User: A phenylalanine in a loop of TdiR, a transcriptional regulatory protein from Thauera aromatica, marks the site where this nanobody is modelled to sit.

The target is: MQATKTGNASTVFVVDDEASVRDSLTWLLNSISLDVRTFESAKDFLDADISCTHGCVVLDVRMQNVSGLQLQQALSERGFKLPIIFLSAYGDAQMGAQAVKKGAFDFLQKPYRNQDLLDAVNAALALNREMADKQNEKQKHLDLLATLSQREMEILDKVVAGSSSKEIAKLLGISYKTVEAHRGRIISKLGLKSTGDLMHFVMRGSSHCSDCGRQPLPGSSPCRPAA

The starting nanobody is: QVQLVESGGGMVQPGGSLRLSCAASGFTVYYHLMSWVRRAPGKGPEWVSSIGRFSGAKLYADSVKGRFTISRDNAKNTLYLQMNSLKPEDTALYYCAKFNFFGGGYSTDWGQGTQVTVSS

Here is the predicted structure of the unmutated complex.
């Protein structure tokens, strides 16, 4: 029996050009047993090419050469998915507004209470874990669909559209028995117990909305899975 | 499940005051980044103010700084916007917004809006 690897793979990335801030944040976050990596510039963080890591980012809004907002934009263009908490000096409302509009997880104004930072970090890490779990489930769903033949996918599409086996047989020019055999194989390959479970399976794979950047004007619902 | 209901709008003369409320249900305001956004006739949406999670850090657009105050009452699960020294250019439909982070992006829950009209 092989020992299970510990699950504490989350890292807090601190990006700030002031060494005293990086040291203070490292001390604070280590005091609650969080792993911390620090970077003194946006370029250093970009060069590290962090990907597929569980964690969050604590990011100073103002830095020399490349600001925190410019870093946020560059990370977004790379498909970076970790939640970002911005730290800002007093009076940076315009930069805070831009960070929020670009999808910052939270925004704290210096000086902040230590507990407020810890609460924001813990909330960001919790959300990151939830999102990673959903992405893993989505990948498993896609992997199962990839086991279907082209014909099986055609039949699945018709079932999801509400077609009966008789209708599918007519649409595809094959026998009713052949359609039923394919439906049986689809259910088996997807690990389902019945035909009724097919709709639920397809809908589960579409519940995650990673493409929503910004909601339209009021009256819109939260992102919904495709039907 | 998530609902945001704005109220407190109305007509007011320049220099007057109004207090907008946003009653929230289906989530706890304290744990979320909340904003006020407005849309003037013939214009697109304009961010007005935000209040951060937990910390309660408050941000304001330059056009309203010093005149508007965002706040919340956690016991009532309600977000507020106190608007003083109102100007005709503040005339707009005001919305309460909840921002939801989605790794690499976000979505927004909006209320129905409450109309503020500033005219003599």
């Amino acid at each position: 029996m092989q020992a299970t690897k510990t699950g504490n793979a989350s890292t807090v990335f601190v990006v700030d050009d002031e060494a005293s801030v990086r040291d203070s944040l490292t001390w604070l976050l280590n005091s609650i047993s969080l792993d911390v990596r620090t970077f003194e510039s946006a370029k250093d963080f970009l060069d590290a090419d962090i990907s597929c890591t569980h964690g969050c980012v604590v990011l100073d809004v103002r830095m020399q050469n490349v600001s925190g907002l410019q870093l946020q934009q560059a990370l977004s263009e790379r498909g970076f998915k970790l939640p970002i908490i911005f730290l800002s000096a007093y009076g940076d409302a315009q930069m805070g507004a831009q960070a929020v509009k670009k999808g910052a997880f939270d925004f704290l104004q210096k000086p902040y209470r230590n507990q407020d930072l810890l609460d924001a970090v813990n909330a960001a890490l919790a959300l990151n874990r939830e999102m990673a779990d959903k992405q893993n489930e989505k990948q498993k769903h896609l992997d199962l669909l990839a086991t279907l033949s082209q014909r099986e996918m055609e039949i699945l599409d018709k079932v999801v559209a509400g077609s009966s086996s008789k209708e599918i047989a007519k649409l595809l020019g094959i026998s009713y028995k052949t359609v039923e055999a394919h439906r049986g194989r689809i259910i088996s390959k997807l690990g389902l117990k019945s035909t009724g479970d097919l709709m639920h399976f397809v809908m589960r794979g579409s519940s995650h909305c990673s493409d929503c950047g910004r909601q339209p004007l009021p009256g819109s619902s939260p992102c919904r899975p495709a039907a | 499940q998530v609902q945001l209901v704005e109220s407190g709008g109305g007509m007011v003369q320049p220099g007057g005051s109004l207090r907008l409320s946003c009653a929230a249900s289906g989530f706890t305001v304290y744990y979320h980044l909340m904003s006020w956004v407005r849309r003037a006739p013939g214009k697109g949406p304009e961010w007005v103010s935000s209040i951060g999670r937990f910390s309660g850090a408050k941000l304001y657009a330059d056009s309203v700084k010093g005149r508007f105050t965002i706040s919340r009452d956690n016991a009532k699960n309600t977000l507020y916007l106190q608007m003083n020294s109102l100007k005709p250019e503040d005339t707009a439909l005001y919305y309460c917004a909840k921002f939801n982070f989605f790794g690499g992006g976000y979505s927004t829950d909006w209320g129905q809006g409450t109309q503020v009209t500033v005219s003599s």

How do they meet?

Expert: That residue, target Phe105, touches Arg53 in the binder's CDR2 loop and Phe101 in its CDR3, while binder Phe54 rests on a nearby target helix. Numbering is sequential along each chain, not by an antibody scheme. Every structure and binding outcome here is a computational prediction rather than a measurement.

User: Each round is compared with the incumbent, the best design so far. What does F101Y do?

Expert: It is predicted to be neutral, so the start stays. The ring still meets target Pro83, Phe105 and Leu127, and its new hydroxyl hydrogen-bonds to the backbone of target Lys81 and Leu82. The cost of taking that hydroxyl out of water may offset those bonds.

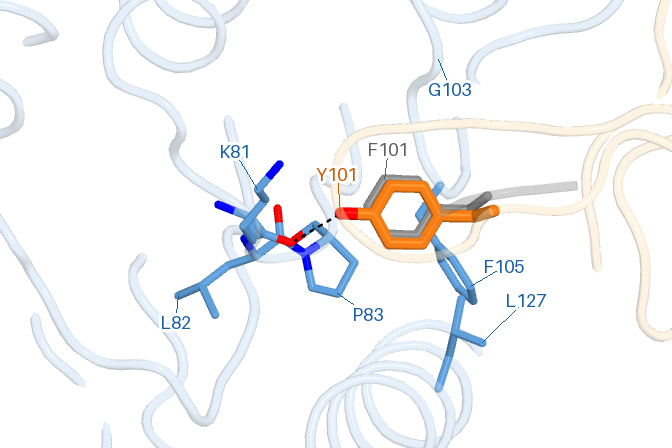
F101Y is shown near target Lys81, Leu82 and Phe105, with the old side chain gray, the new one orange and target residues blue. Throughout, dashed lines are the polar contacts of just the one model drawn; the description keeps to bonds found in a majority of the models.

User: And F101Y together with V29L in CDR1 and T108I in CDR3?

Expert: This ranks better and becomes the incumbent. Binder Tyr101 makes the same hydrogen bonds and also nestles against target Leu82 and Gly103. Binder position 29 has no lasting target contact before or after, and 108 only grazes the target's C-terminal region. The contacts do not single out a cause.

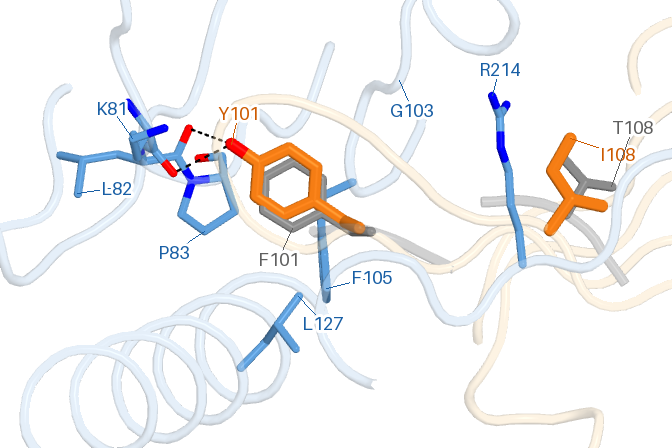
F101Y and T108I are shown with target Leu82, Gly103, Phe105 and Arg214.

User: What about F54Y with the CDR3 substitutions Y106S and S107D?

Expert: The combination is a poorer predicted binder and is dropped. Binder Tyr54 loses target Ala120, Ser106 only skims target Gly103, and position 107 trades target Gly213 and Arg214 for Cys212, Cys223 and Arg224. The pose also shifts, so blame cannot be assigned.

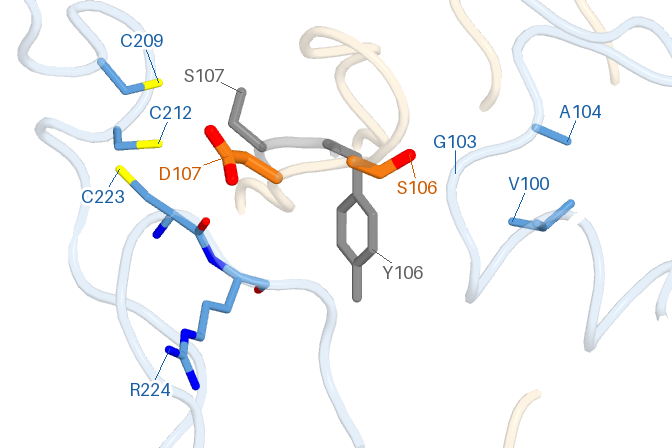
Y106S and S107D are shown with target Gly103, Cys212, Cys223 and Arg224.

User: How does G52S in CDR2 fare?

Expert: It is predicted to strengthen binding and is carried forward. The glycine hardly reaches target Asp106, whereas serine sits against Phe107 on a target strand, and binder Leu33 now meets that ring too. A small side chain probably fills a gap, and may also steady the loop.

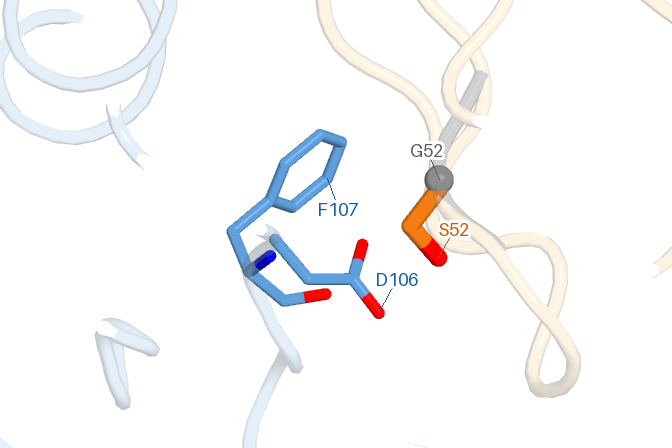
G52S is shown beside target Asp106 and Phe107.

User: What happens with F54R?

Expert: It ranks far worse, so the incumbent stays. Binder Phe54 lies across target Asp119, Ala120 and Ala123, but arginine merely brushes Asp119. The alanines likely offer a flat, nonpolar patch that suits a ring better than a flexible, charged chain, even with an acid nearby.

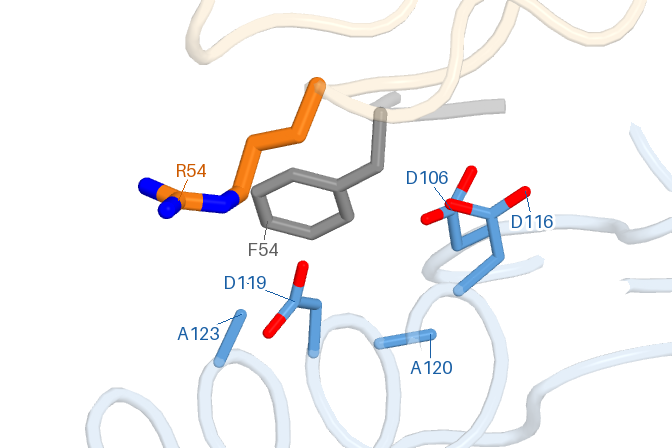
F54R is shown with target Asp119, Ala120 and Ala123.

User: And I51F in CDR2, with Y101M and Y106Q?

Expert: Together they are predicted to be deleterious, and none is kept. Binder position 51 stays at the fringe of target Phe107. Binder Met101 retains target Pro83, Phe105 and Leu127 but loses tyrosine's hydrogen bonds and its contact with target Leu82 and Met131. Binder Gln106 bonds to the backbone of target Gly103 while leaving target Lys101 and Lys102. Losing either ring could matter.

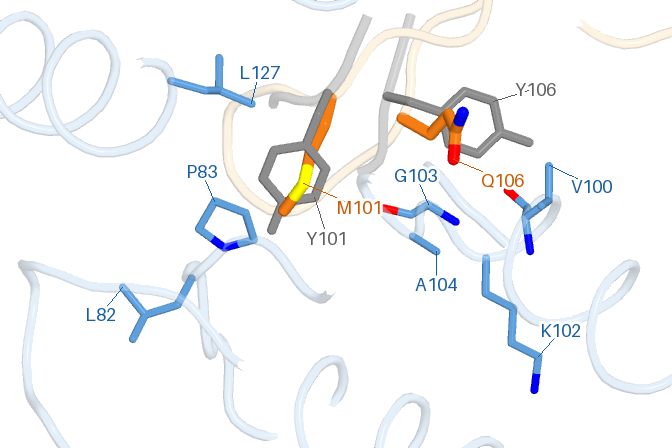
Y101M and Y106Q are shown with target Leu82, Pro83, Gly103 and Leu127.

User: What does Y101W do?

Expert: It ranks slightly better and becomes the incumbent. Tryptophan gives up the backbone hydrogen bonds and target Met131, but keeps target Leu82, Pro83, Phe105 and Leu127 while spreading onto Lys81 and Asn128. Broad coverage of this largely nonpolar patch seems to make up for the lost bonds.

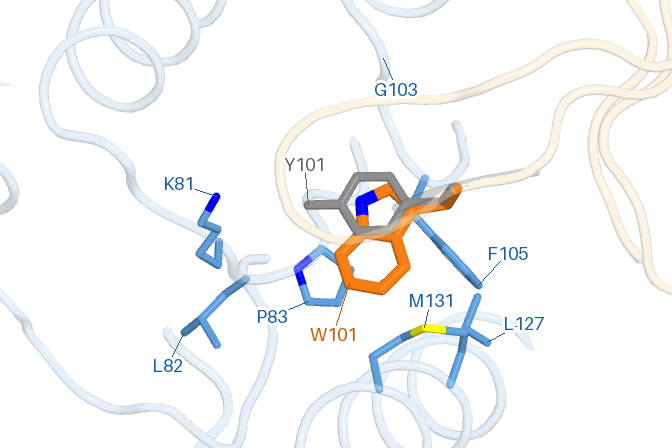
Y101W is shown among target Lys81, Pro83, Phe105 and Leu127.

User: How does F54R behave on this background?

Expert: It is predicted to weaken binding and is set aside. Arginine now leans on target Asp119 but again leaves Ala120 and Ala123, supporting the idea that these alanines need nonpolar cover.

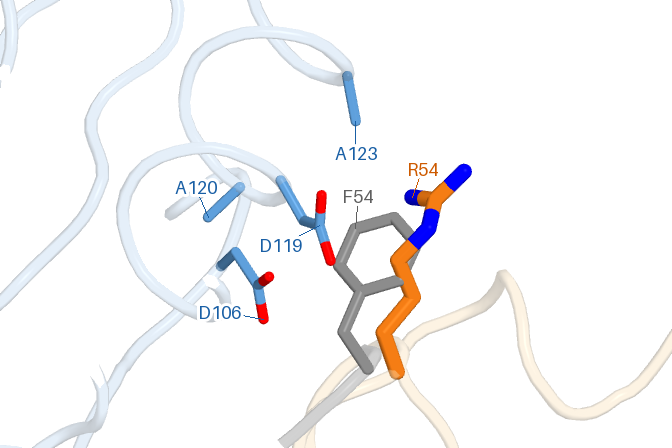
F54R is shown near target Asp106, Asp119, Ala120 and Ala123.

User: What about A57S in CDR2, with F99I and Y106S in CDR3?

Expert: The set ranks about the same, leaving the incumbent in place. Binder Ser57 keeps alanine's contact with target Phe107 and adds a hydrogen bond to the backbone of target Gln109. Binder Ile99 loses a faint touch on target Val100, and Ser106 exchanges the target's Lys101 to Gly103 stretch for Arg224. Gains and losses may cancel, or all may be minor.

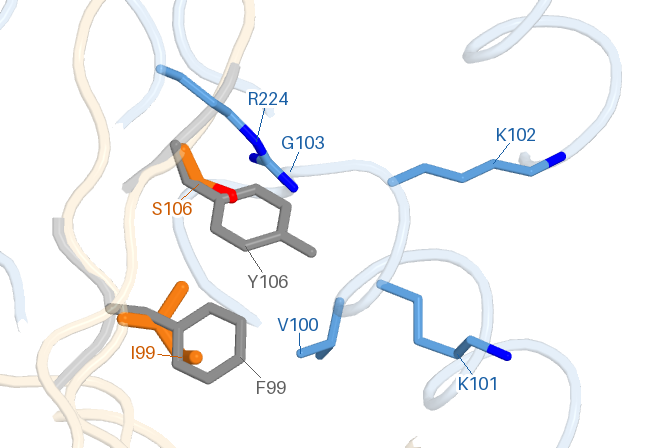
Y106S and F99I are shown with target Val100, Lys101, Gly103 and Arg224.

User: And A57S and Y106S with F102L in CDR3?

Expert: This is predicted to be slightly harmful and is not kept. Binder Ser57 again bonds to target Gln109, and Leu102 reaches target Met131 where phenylalanine has no consistent partner. However, binder Ser106 loses steady contact and the nanobody moves, so the cause is unclear.

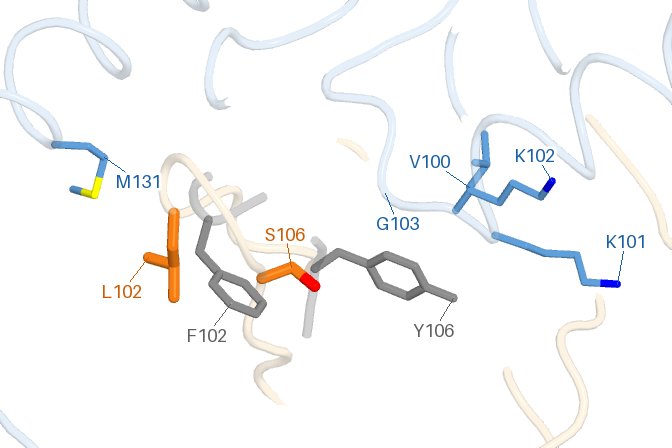
Y106S and F102L are shown with target Lys101, Lys102, Gly103 and Met131.

User: What is the effect of S55K in CDR2?

Expert: It gives a far poorer predicted binder and is dropped. Both side chains touch target Asp116, but lysine brings its positive charge close to target Arg113. Repulsion is a plausible cause, and contacts with target Lys101, Gln109 and Asn128 are lost elsewhere. Pairing with an acid depends on that acid's neighbors too.

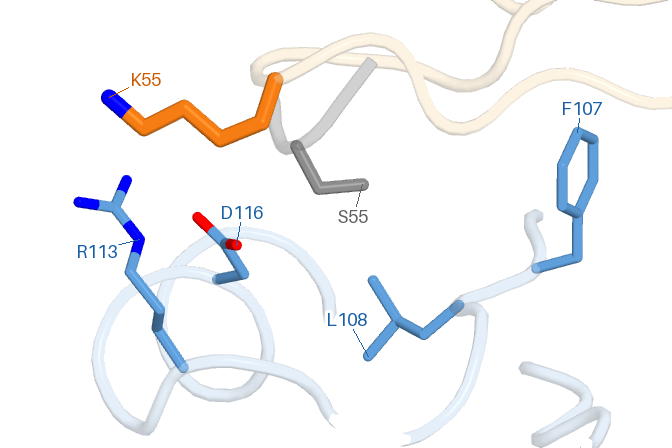
S55K is shown beside target Arg113 and Asp116.

User: What does Y106S do alone?

Expert: It is predicted to be harmless but no improvement, so binder Tyr106 stays. Serine loses the hydrogen bond to the backbone of target Lys101 and the close fit against target Lys102 and Gly103. The pose shifts and framework residues gain contacts near the target's C-terminus, which may compensate.

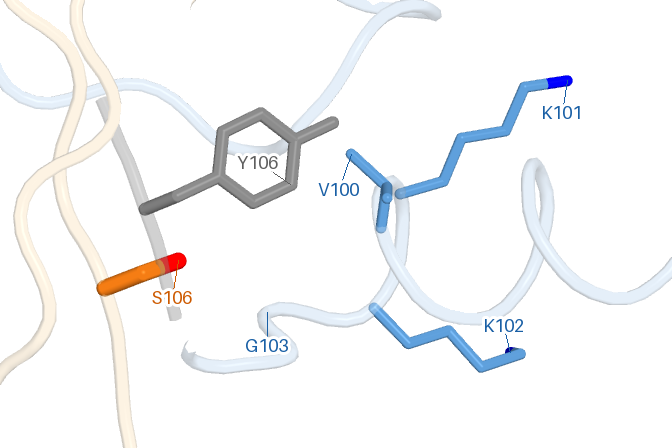
Y106S is shown with target Lys101, Lys102 and Gly103.

User: How about S50Y in CDR2?

Expert: The substitution is predicted to be neutral and is not carried forward. Serine scarcely reaches target Val100 and Phe107, while tyrosine presses against both and Ala97. Binder Trp47, Trp101 and Tyr106 each shed contact, so the added bulk may simply redistribute the fit.

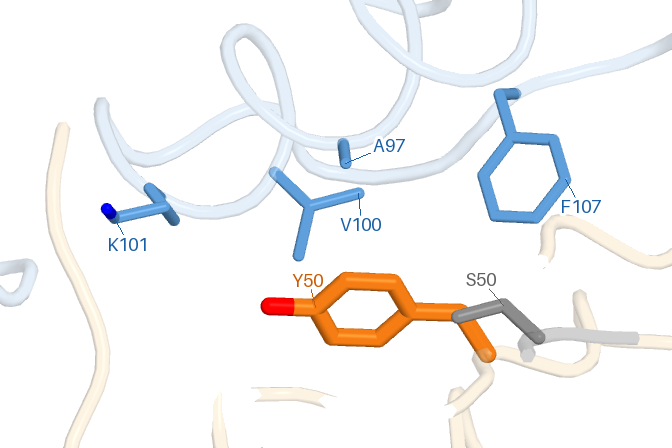
S50Y is shown with target Ala97, Val100 and Phe107.

User: And F54Y alone?

Expert: It ranks slightly worse, so binder Phe54 stays. Tyrosine covers the same target Asp119, Ala120 and Ala123, so these contacts do not explain the difference. Its hydroxyl may be a little costly to accommodate.

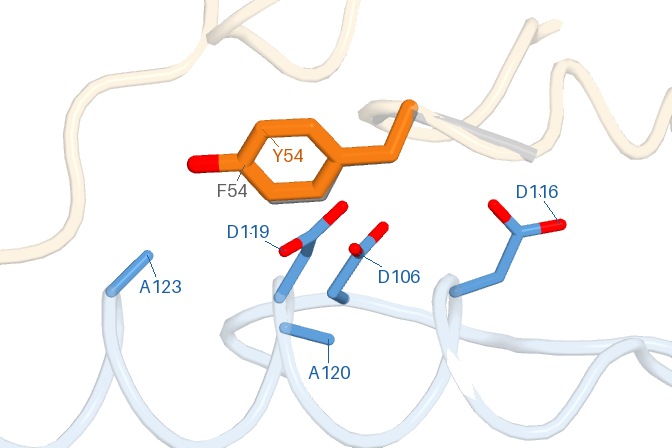
F54Y is shown against target Asp119, Ala120 and Ala123.

User: Which design ranks best overall?

Expert: The incumbent from round seven, which differs from the start by V29L, G52S, F101W and T108I. It ranks far better than the start, and its interface is predicted with confidence.

Its sequence is: QVQLVESGGGMVQPGGSLRLSCAASGFTLYYHLMSWVRRAPGKGPEWVSSISRFSGAKLYADSVKGRFTISRDNAKNTLYLQMNSLKPEDTALYYCAKFNWFGGGYSIDWGQGTQVTVSS

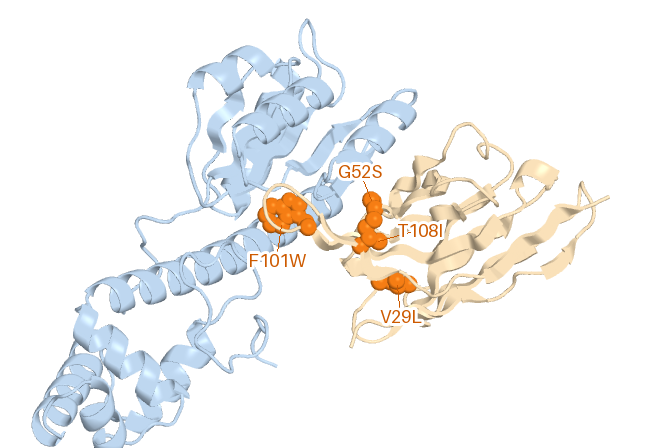
The final complex is shown with the target pale blue, the binder pale orange and side chains that differ from the start as orange spheres.

User: What does this target want from a binder?

Expert: The predictions favor phenylalanine at binder position 54, over target Ala120 and Ala123, and a large aromatic at 101, against target Pro83, Phe105 and Leu127, with tryptophan slightly ahead of tyrosine. They prefer serine to glycine at 52, where it joins binder Leu33, Ala57 and Leu59 around target Phe107. Binder Arg53 hydrogen-bonds to target Phe105 and Asp106, though no round tests it, and binder Leu29 and Ile108 are supported only as part of a combination.

Binder positions 50 and 106 each tolerate serine or tyrosine. The predictions most disfavor arginine at 54, over the nonpolar patch, and lysine at 55, near target Arg113, however inviting the neighboring target aspartates look.